# Fitting a nanobody to the edge of a toxin domain

An exposed β-strand poses a chemical problem in two parts. Its backbone offers hydrogen bonds only to a partner lying in the proper register, while its side chains, here a mix of greasy and charged groups, need neighbors that repay the cost of shedding water. This site combines such strands with a nearby helix and loops, and belongs to the Bacterial toxin 50 domain-containing protein of Fusobacterium necrophorum.

The target sequence, possibly one domain of the full protein: METARNILNDFQNTGEKIERDEKIIKEIVDTQGKYIGIYINEKGERSVTSRFTIHYDSKGTAHIVPANPRP

The starting binder, a 124-residue nanobody: QVQLQESGGGLVQAGGSLRLSCATSTHLSSFSLVAWFRQAPGKEREFVAVLLTEGGSTDYANSVKNRFTISRDNAKNTVYLQMNSLKPEDTAVYYCAADRRSDGDIYDIDDLNWGQGTQVTVSS

Predicted starting complex, target first:
């Protein structure tokens, strides 16, 4: 997805990194409104966010999903 | 082609209020979101506020939180930006933008449908 690649290129390493087993598995970035996403919480409620989670997999790729606007 | 037209801009004293309107050529339900952006001379365009048309969720830039409110009137196909406690740094051309994506949950603002803009000038 071209949009996900643009978020990765522009915002990778600017956010909060989360580790498991001493490896970075995800990073939460704030695009400050350059990208807008729809976050769905555990109750199914939708909210607008400019925050995204970058998930890093073991194959060296990443995917991007909207993140909670109020962590 | 969807058309968006902003209105309601003007000159206002600091501390004052304005309400901007964004009239659309189609029903608001045909959009997944409608948003306001602004651009001051020599600066990059910046996000101001956004409204999801299904469910009515909203979000705001930190610089305008608690001063600006985005709302809508479905019967008039219009989205509003109520701007209170205006400051000189709010001076900009204000744009509305909208997207008709049916299945996306991530939006690049450069791909939105943009209006022509309305000037807001806040004097000290």
């Amino acid at each position: 997805m071209e949009t996900a690649r643009n978020i990765l290129n522009d915002f990778q390493n600017t956010g909060e990194k989360i580790e498991r087993d001493e490896k970075i598995i995800k990073e939460i970035v704030d695009t400050q409104g350059k990208y807008i996403g729809i976050y769905i919480n555990e109750k199914g409620e939708r909210s607008v966010t400019s925050r995204f989670t970058i998930h890093y997999d073991s194959k060296g790729t990443a995917h991007i999903v909207p993140a909670n606007p109020r962590p | 082609q969807v058309q968006l037209q902003e209105s309601g801009g003007g000159l206002v004293q600091a501390g004052g209020s304005l309400r901007l309107s964004c009239a659309t050529s189609t029903h608001l339900s045909s959009f997944s979101l409608v948003a306001w952006f602004r651009q001051a001379p020599g600066k990059e365009r910046e996000f101001v506020a956004v409204l999801l048309t299904e469910g009515g969720s909203t979000d705001y830039a930190n610089s305008v939180k608690n001063r600006f409110t985005i709302s809508r009137d479905n019967a008039k196909n219009t989205v509003y930006l109520q701007m209170n406690s205006l400051k000189p740094e709010d001076t900009a051309v204000y744009y509305c933008a909208a997207d008709r994506r049916s299945d996306g949950d991530i939006y690049d603002i450069d791909d939105l449908n943009w209006g022509q803009g309305t000037q807001v000038t806040v004097s000290s």

All structures and binding effects described here were computed, and none has been checked by experiment. Residues are numbered sequentially along each chain, without an antibody numbering scheme.

In the starting model, the binder's CDR3 ran alongside target residues 34 to 38, with Asp105 and Tyr107 forming backbone hydrogen bonds to target Ile38 and Ile36. CDR2 met another strand, around target Arg46 and Val48. A script chose the edits, and each design was compared with the baseline, the highest-ranked sequence up to that point.

## 1. D105S and Y107N

With D105S and Y107N, the design ranked far lower, and the starting sequence remained the baseline. Besides pairing with the target's backbone, these CDR3 residues had supplied side-chain contact: Asp105 against target Ile38 and Pro66, and Tyr107 against target Ile36 and Ile38.

The edited binder could not be placed reliably. Small polar groups may have covered this greasy surface too poorly, though neither edit can be blamed alone.

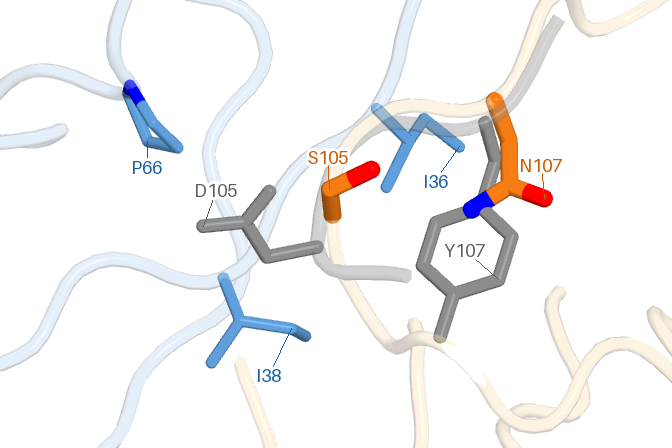
Y107N and D105S near target Ile36, Ile38 and Pro66, with old side chains in gray, new ones in orange and target residues in blue. These views use one predicted model apiece and draw its polar contacts as dashes; the text follows the consensus of the predictions, so the two can differ.

## 2. I106M and D110Q

The pair I106M and D110Q ranked higher and became the baseline. In CDR3, Ile106 had touched target Thr3, Phe52 and Pro66. Methionine kept Phe52 and Pro66, left Thr3, and reached Ala4 and Ile64.

Its flexible, unbranched chain plausibly suited this hydrophobic pocket between helix and strands. Binder position 110 had no lasting contact before or after, but the loss of its negative charge may also have mattered.

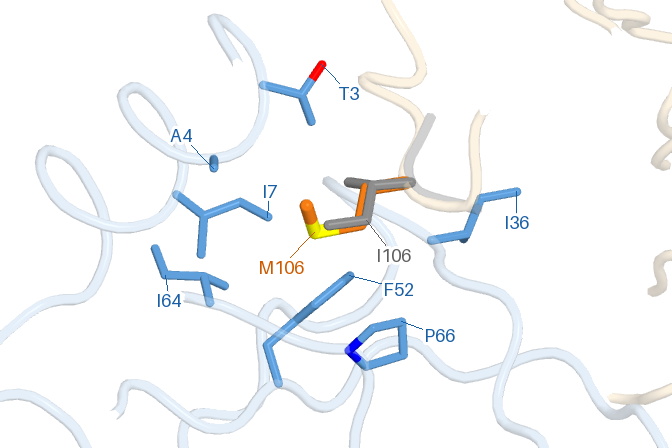
I106M among target Thr3, Ala4, Ile7, Ile36, Phe52, Ile64 and Pro66.

## 3. L52F

L52F, a single edit in CDR2, ranked higher and was carried forward. Leucine had contacted target Ile38, Arg46 and Val48. Phenylalanine kept the first two, while the binder's framework residue Phe47 picked up Val48.

Target Arg46 also gained hydrogen bonds from binder Ser57 and the backbone of binder Glu54. A flat ring can rest against both isoleucine and arginine, and this one may have steadied the arginine for its polar partners.

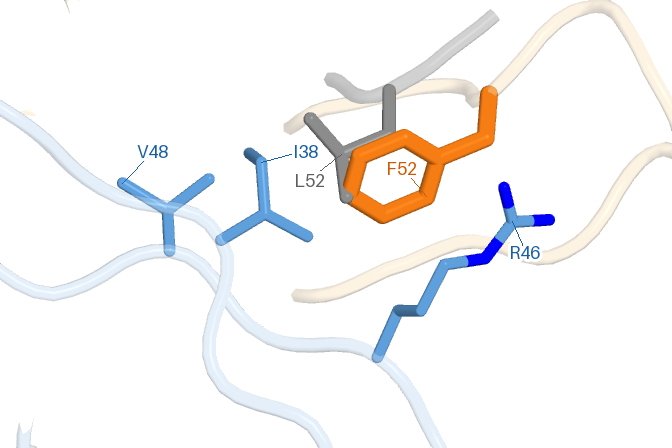
L52F beside target Ile38, Arg46 and Val48.

## 4. Y107S and I109K

Combining Y107S with I109K gave a design that ranked far lower. Binder Tyr107 had covered target Ile36 and Ile38, while Ile109 had leaned against target Lys34 and bonded to its backbone.

No dependable binding arrangement emerged. Serine removed most of the covering side chain, and lysine introduced a positive charge where the target already had one. Either could have unsettled CDR3.

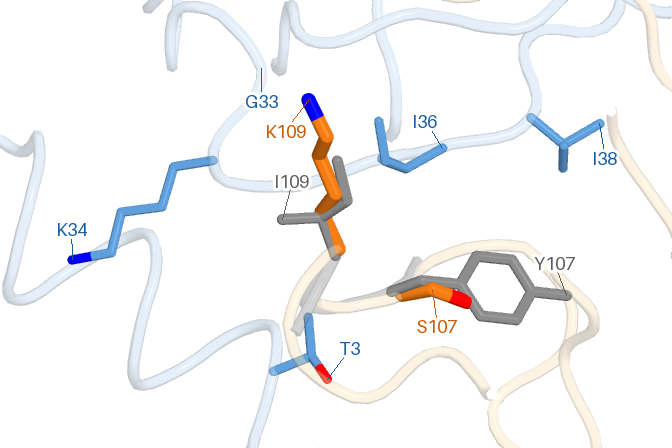
Y107S and I109K with target Thr3, Gly33, Lys34, Ile36 and Ile38.

## 5. S102D and M106I

S102D together with M106I ranked far lower. In this baseline's model, binder Met106 touched target Phe52 and Pro66. The restored isoleucine touched both, plus target Thr3 and Ile64, and CDR3 position 102 made no persistent contact as either residue.

These contacts did not explain the drop. A preference for methionine would agree with design 2, but both comparisons also involved an aspartate elsewhere in the loop.

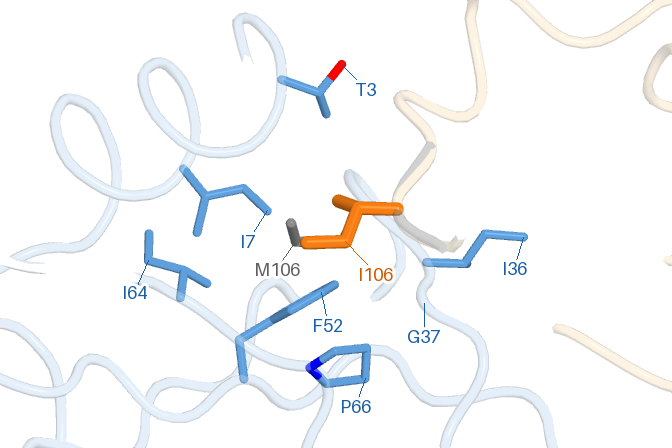
M106I surrounded by target Thr3, Ile7, Ile36, Gly37, Phe52, Ile64 and Pro66.

## 6. Y107E

On its own, Y107E ranked lower. Glutamate preserved the backbone hydrogen bond to target Ile36 but lost the ring's contact with Ile36 and Ile38. Binder Leu112 moved against Ile36, and CDR2 shifted, with Asp59 trading its hydrogen bond to the backbone of target Val48 for one to Ser47.

Strand pairing alone was evidently not enough. A carboxylate was probably a poor cover for the target's isoleucines.

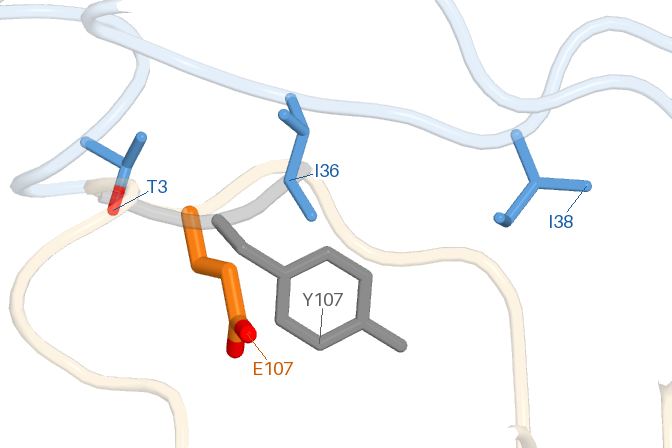
Y107E near target Thr3, Ile36 and Ile38.

## 7. D108E

The conservative edit D108E also ranked lower. Aspartate and glutamate both lay against target Tyr35 from this CDR3 position, with the same charge. The extra methylene may have added flexibility for no return, but the contacts offered no clear cause.

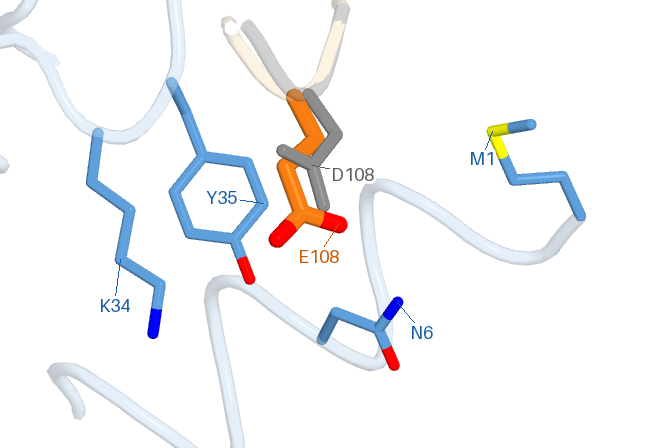
D108E with target Met1, Asn6, Lys34 and Tyr35.

## 8. I109N

I109N left the design ranked far lower. Asparagine kept the backbone bond and contact with target Lys34, and added a hydrogen bond to the backbone of target Gly33. Binder Phe37 also came against target Ile36.

An added hydrogen bond need not be a net gain, because an amide must first give up its bonds to water. The result suggested that this end of CDR3 was better served by a nonpolar side chain.

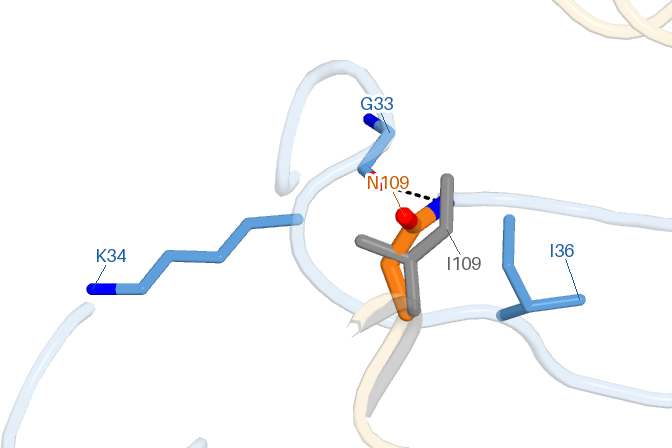
I109N next to target Gly33, Lys34 and Ile36.

## 9. S57A and I109L

The design carrying S57A and I109L ranked lower. In CDR2, alanine lacked the hydroxyl that had bonded to target Arg46 and only grazed that residue. In CDR3, leucine retained the backbone bond to target Lys34, but its packing moved from Lys34 to Gly33 and Ile36.

The lost hydrogen bond was a plausible cost, although leucine's different shape could also have contributed.

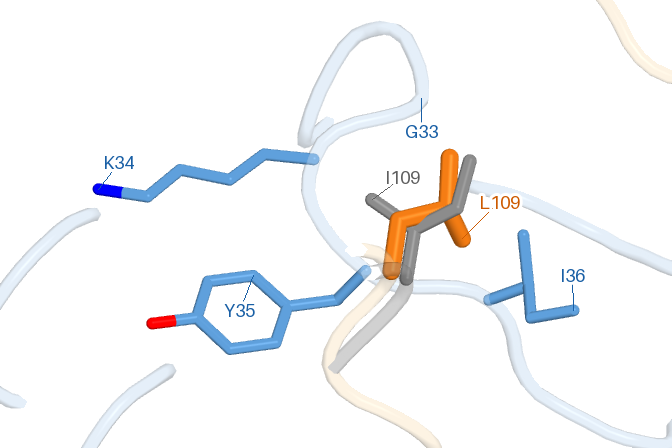
I109L alongside target Gly33, Lys34, Tyr35 and Ile36.

## 10. R100G and I109V

R100G with I109V ranked higher, and both edits entered the baseline. Though smaller than isoleucine, valine kept the backbone bond and contact with target Lys34 while also touching Tyr35 and Ile36. A compact, β-branched residue suits strand geometry and may have let the chains sit closer.

Binder position 100 had no regular target contact as arginine or glycine. That edit could still have altered how CDR3 bent, so the credit belonged to the pair.

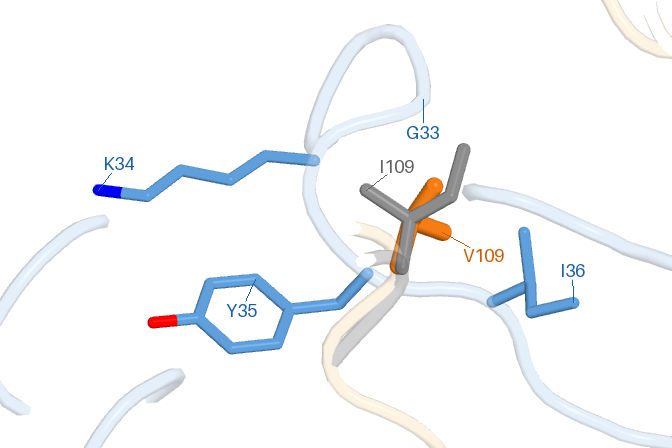
I109V against target Gly33, Lys34, Tyr35 and Ile36.

## 11. V50L and M106Y

Enlarging two side chains through V50L and M106Y produced a design that ranked far lower. Leu50 in CDR2 touched target Val48, as valine had. Tyr106 kept methionine's partners, added target Met1, Thr3, Ile7 and Val65, and bonded to the backbone of Ile64.

Elsewhere, binder Glu54 lost its backbone bond to target Arg46, and binder Asp105 came away from target Pro66. Extra bulk at either edited position may have pushed neighboring parts of the interface out of place.

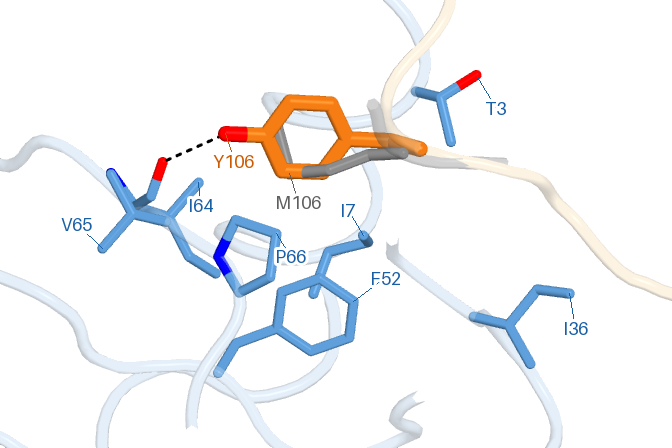
M106Y amid target Thr3, Ile7, Ile36, Phe52, Ile64, Val65 and Pro66.

## 12. F52N and Y107F

F52N plus Y107F ranked far lower. Binder Asn52 still met target Arg46 but no longer reached Ile38. Phe107 kept its backbone bond to target Ile36, yet its ring contacted only Ile38.

CDR2 lost the hydrogen bonds from Glu54 and Ser57 to target Arg46, and from Asp59 to target Val48. Their location pointed toward F52N, without clearing the removal of tyrosine's hydroxyl.

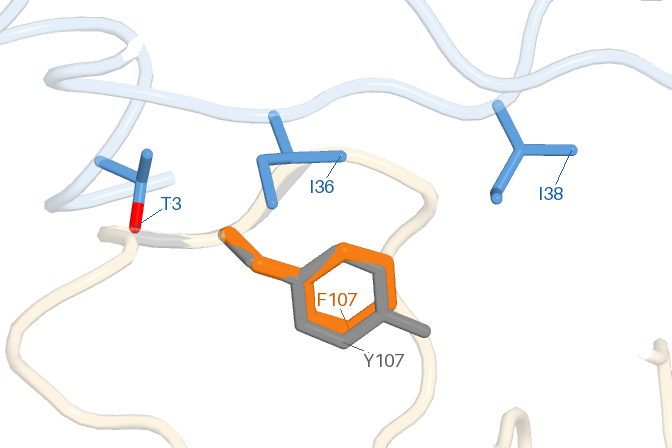
Y107F near target Thr3, Ile36 and Ile38.

## 13. G104R and D108E

With G104R and D108E, the design ranked about level with the baseline, which was retained. Binder Gly104 had only brushed target Met1, whereas arginine formed a hydrogen bond to Thr3. Glu108 stayed against target Tyr35 and bonded to Asn6, while binder Met106 exchanged target Pro66 for Thr3.

These polar links brought no net gain. Arginine might have offset the cost of D108E seen in design 7, but the baseline had changed since then.

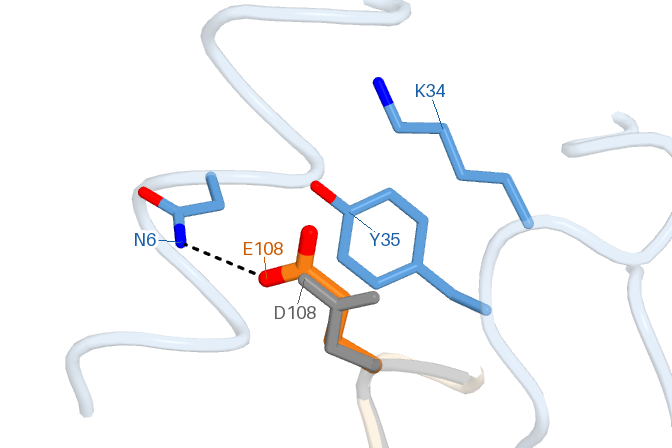
D108E with target Asn6, Lys34 and Tyr35.

## 14. F52Q and M106F

The edits F52Q and M106F ranked far lower together. Binder Gln52 touched target Arg46 and Val48 but gave up Ile38. Phe106 retained methionine's pocket contacts and added target Thr3.

The same CDR2 hydrogen bonds disappeared as in design 12, again suggesting that an amide could not stand in for the ring at binder position 52. A rigid ring at 106 may have added to the loss.

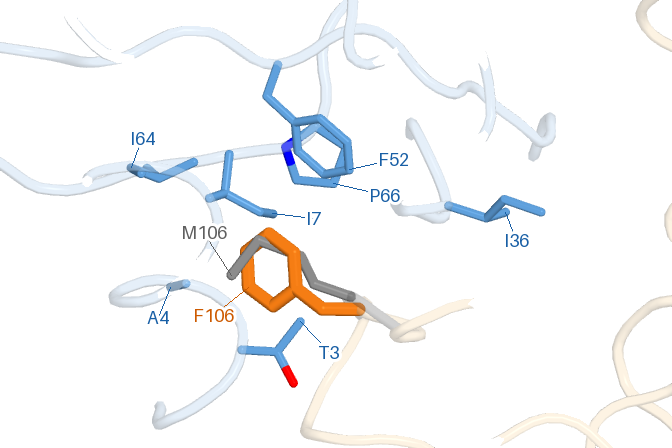
M106F among target Thr3, Ala4, Ile7, Ile36, Phe52, Ile64 and Pro66.

## 15. F52A

F52A alone ranked far lower. Alanine lost the contacts with target Ile38 and Arg46 and scarcely reached Val48. Binder Glu54 and Ser57 both lost their hydrogen bonds to Arg46, although Glu54 still rested against it. Binder Phe47 slid from target Val48 to Gly33, and binder Leu33 met target Ile36.

This single edit supported the inference that the ring both covered hydrophobic surface and organized the polar contacts around it.

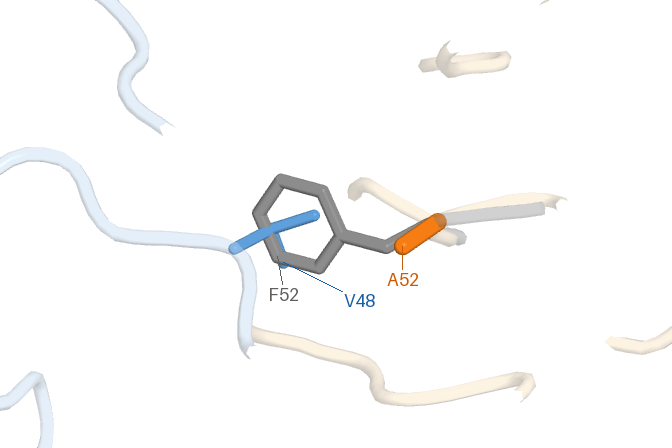
F52A near target Val48, with the old binder overlaid on the new pose.

## 16. V50Y and Q110E

Introducing V50Y and Q110E made the design rank far lower. Binder Tyr50 still touched target Val48, but binder Phe47 no longer did, and Ser57 lost its bond to target Arg46. Binder Asp103 gained a bond to the backbone of target Ala4.

Tyrosine may have crowded a space that valine already filled. Binder position 110 stayed clear of lasting contact, though its renewed negative charge could have played a part.

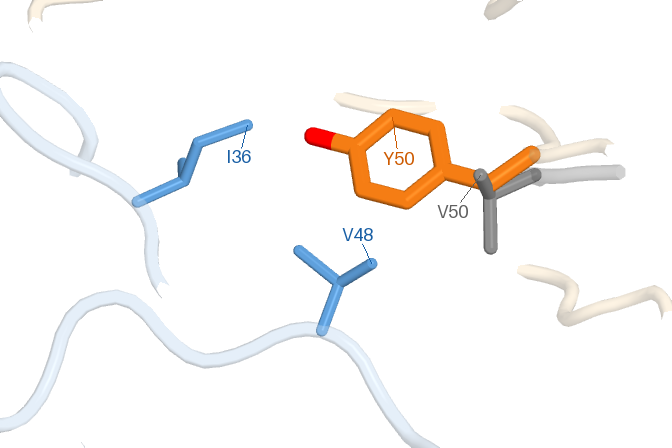
V50Y beside target Ile36 and Val48.

## 17. Y107W and D108Y

Y107W paired with D108Y ranked lower. Tryptophan preserved the backbone bond and the contacts with target Ile36 and Ile38, and extended to Gly37. Binder Tyr108 added target Lys34 to the existing contact with Tyr35.

The broader contact did not account for the outcome. Adjacent large rings may have strained CDR3, or aspartate's charge may have been useful near the target's lysine.

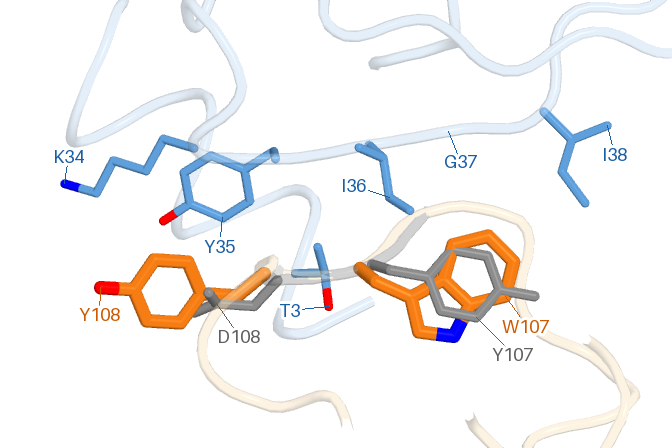
Y107W and D108Y with target Thr3, Lys34, Tyr35, Ile36, Gly37 and Ile38.

## 18. T58I and G104P

The combination of T58I and G104P ranked lower. Thr58 in CDR2 had just skimmed target Arg46, as Gly104 in CDR3 had target Met1, and neither replacement held any contact.

Such marginal losses explained little. Proline may have restricted the backbone immediately before the stretch of CDR3 that paired with the target.

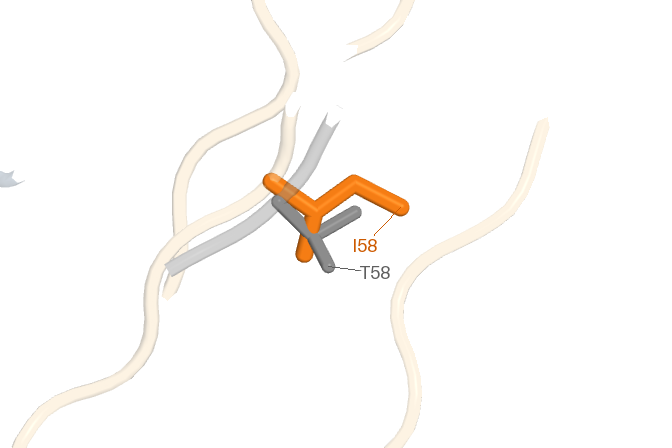
T58I, with no target residue close enough to be drawn.

## 19. Y107R and D108T

Y107R with D108T ranked lower as well. Binder Arg107 kept its backbone bond and contact with target Ile36 but lost Ile38. Thr108 lay against target Tyr35, as aspartate had.

Arginine's aliphatic stem probably replaced only part of the ring's coverage, although the effect could not be separated from the loss of charge at 108.

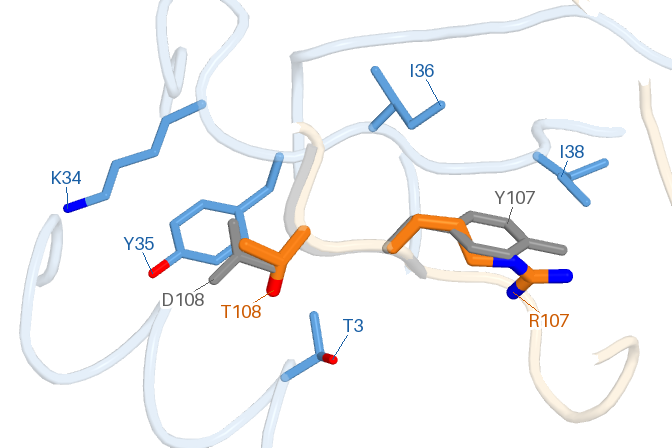
Y107R and D108T with target Thr3, Lys34, Tyr35, Ile36 and Ile38.

## What this target wants from a binder

Design 10 was the best overall and ranked far higher than the start, with a confidently predicted interface. It carried L52F, R100G, I106M, I109V and D110Q.

Its sequence: QVQLQESGGGLVQAGGSLRLSCATSTHLSSFSLVAWFRQAPGKEREFVAVLFTEGGSTDYANSVKNRFTISRDNAKNTVYLQMNSLKPEDTAVYYCAADGRSDGDMYDVQDLNWGQGTQVTVSS

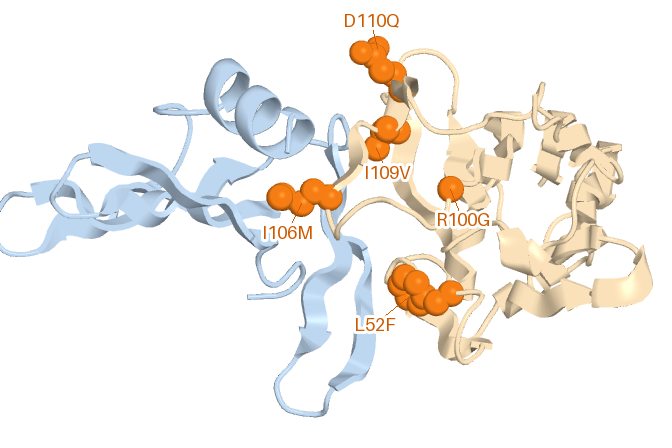
The final complex, with the target in pale blue, the binder in pale orange and side chains that differ from the start as orange spheres.

The predictions favor a CDR3 that pairs with the target's strand, through backbone bonds from binder positions 105, 107 and 109 to target Ile38, Ile36 and Lys34. Along it, they favor tyrosine at 107 over the isoleucines, aspartate at 108 against target Tyr35, and a compact nonpolar residue at 109. Flexible methionine at 106 suits the pocket formed by target Ala4, Phe52, Ile64 and Pro66, although it and Val109 were only assessed alongside other edits.

In CDR2, the clearest predicted preference is phenylalanine at binder position 52, resting on target Ile38 and Arg46 while Glu54 and Ser57 bond to the arginine. Binder Val50 and Phe47 cover target Val48. Binder Asp59, Tyr60 and Asn62 make polar contacts with target Arg70, with the like charge of binder Lys65 nearby, but no edit probed these positions.

The models argue against small or polar replacements at binder positions 52 and 107, polar residues at 109 and, less certainly, extra bulk at 50 and 106. They favor side chains that fit while preserving their neighbors' interactions, since additional contacts often came with a lower rank.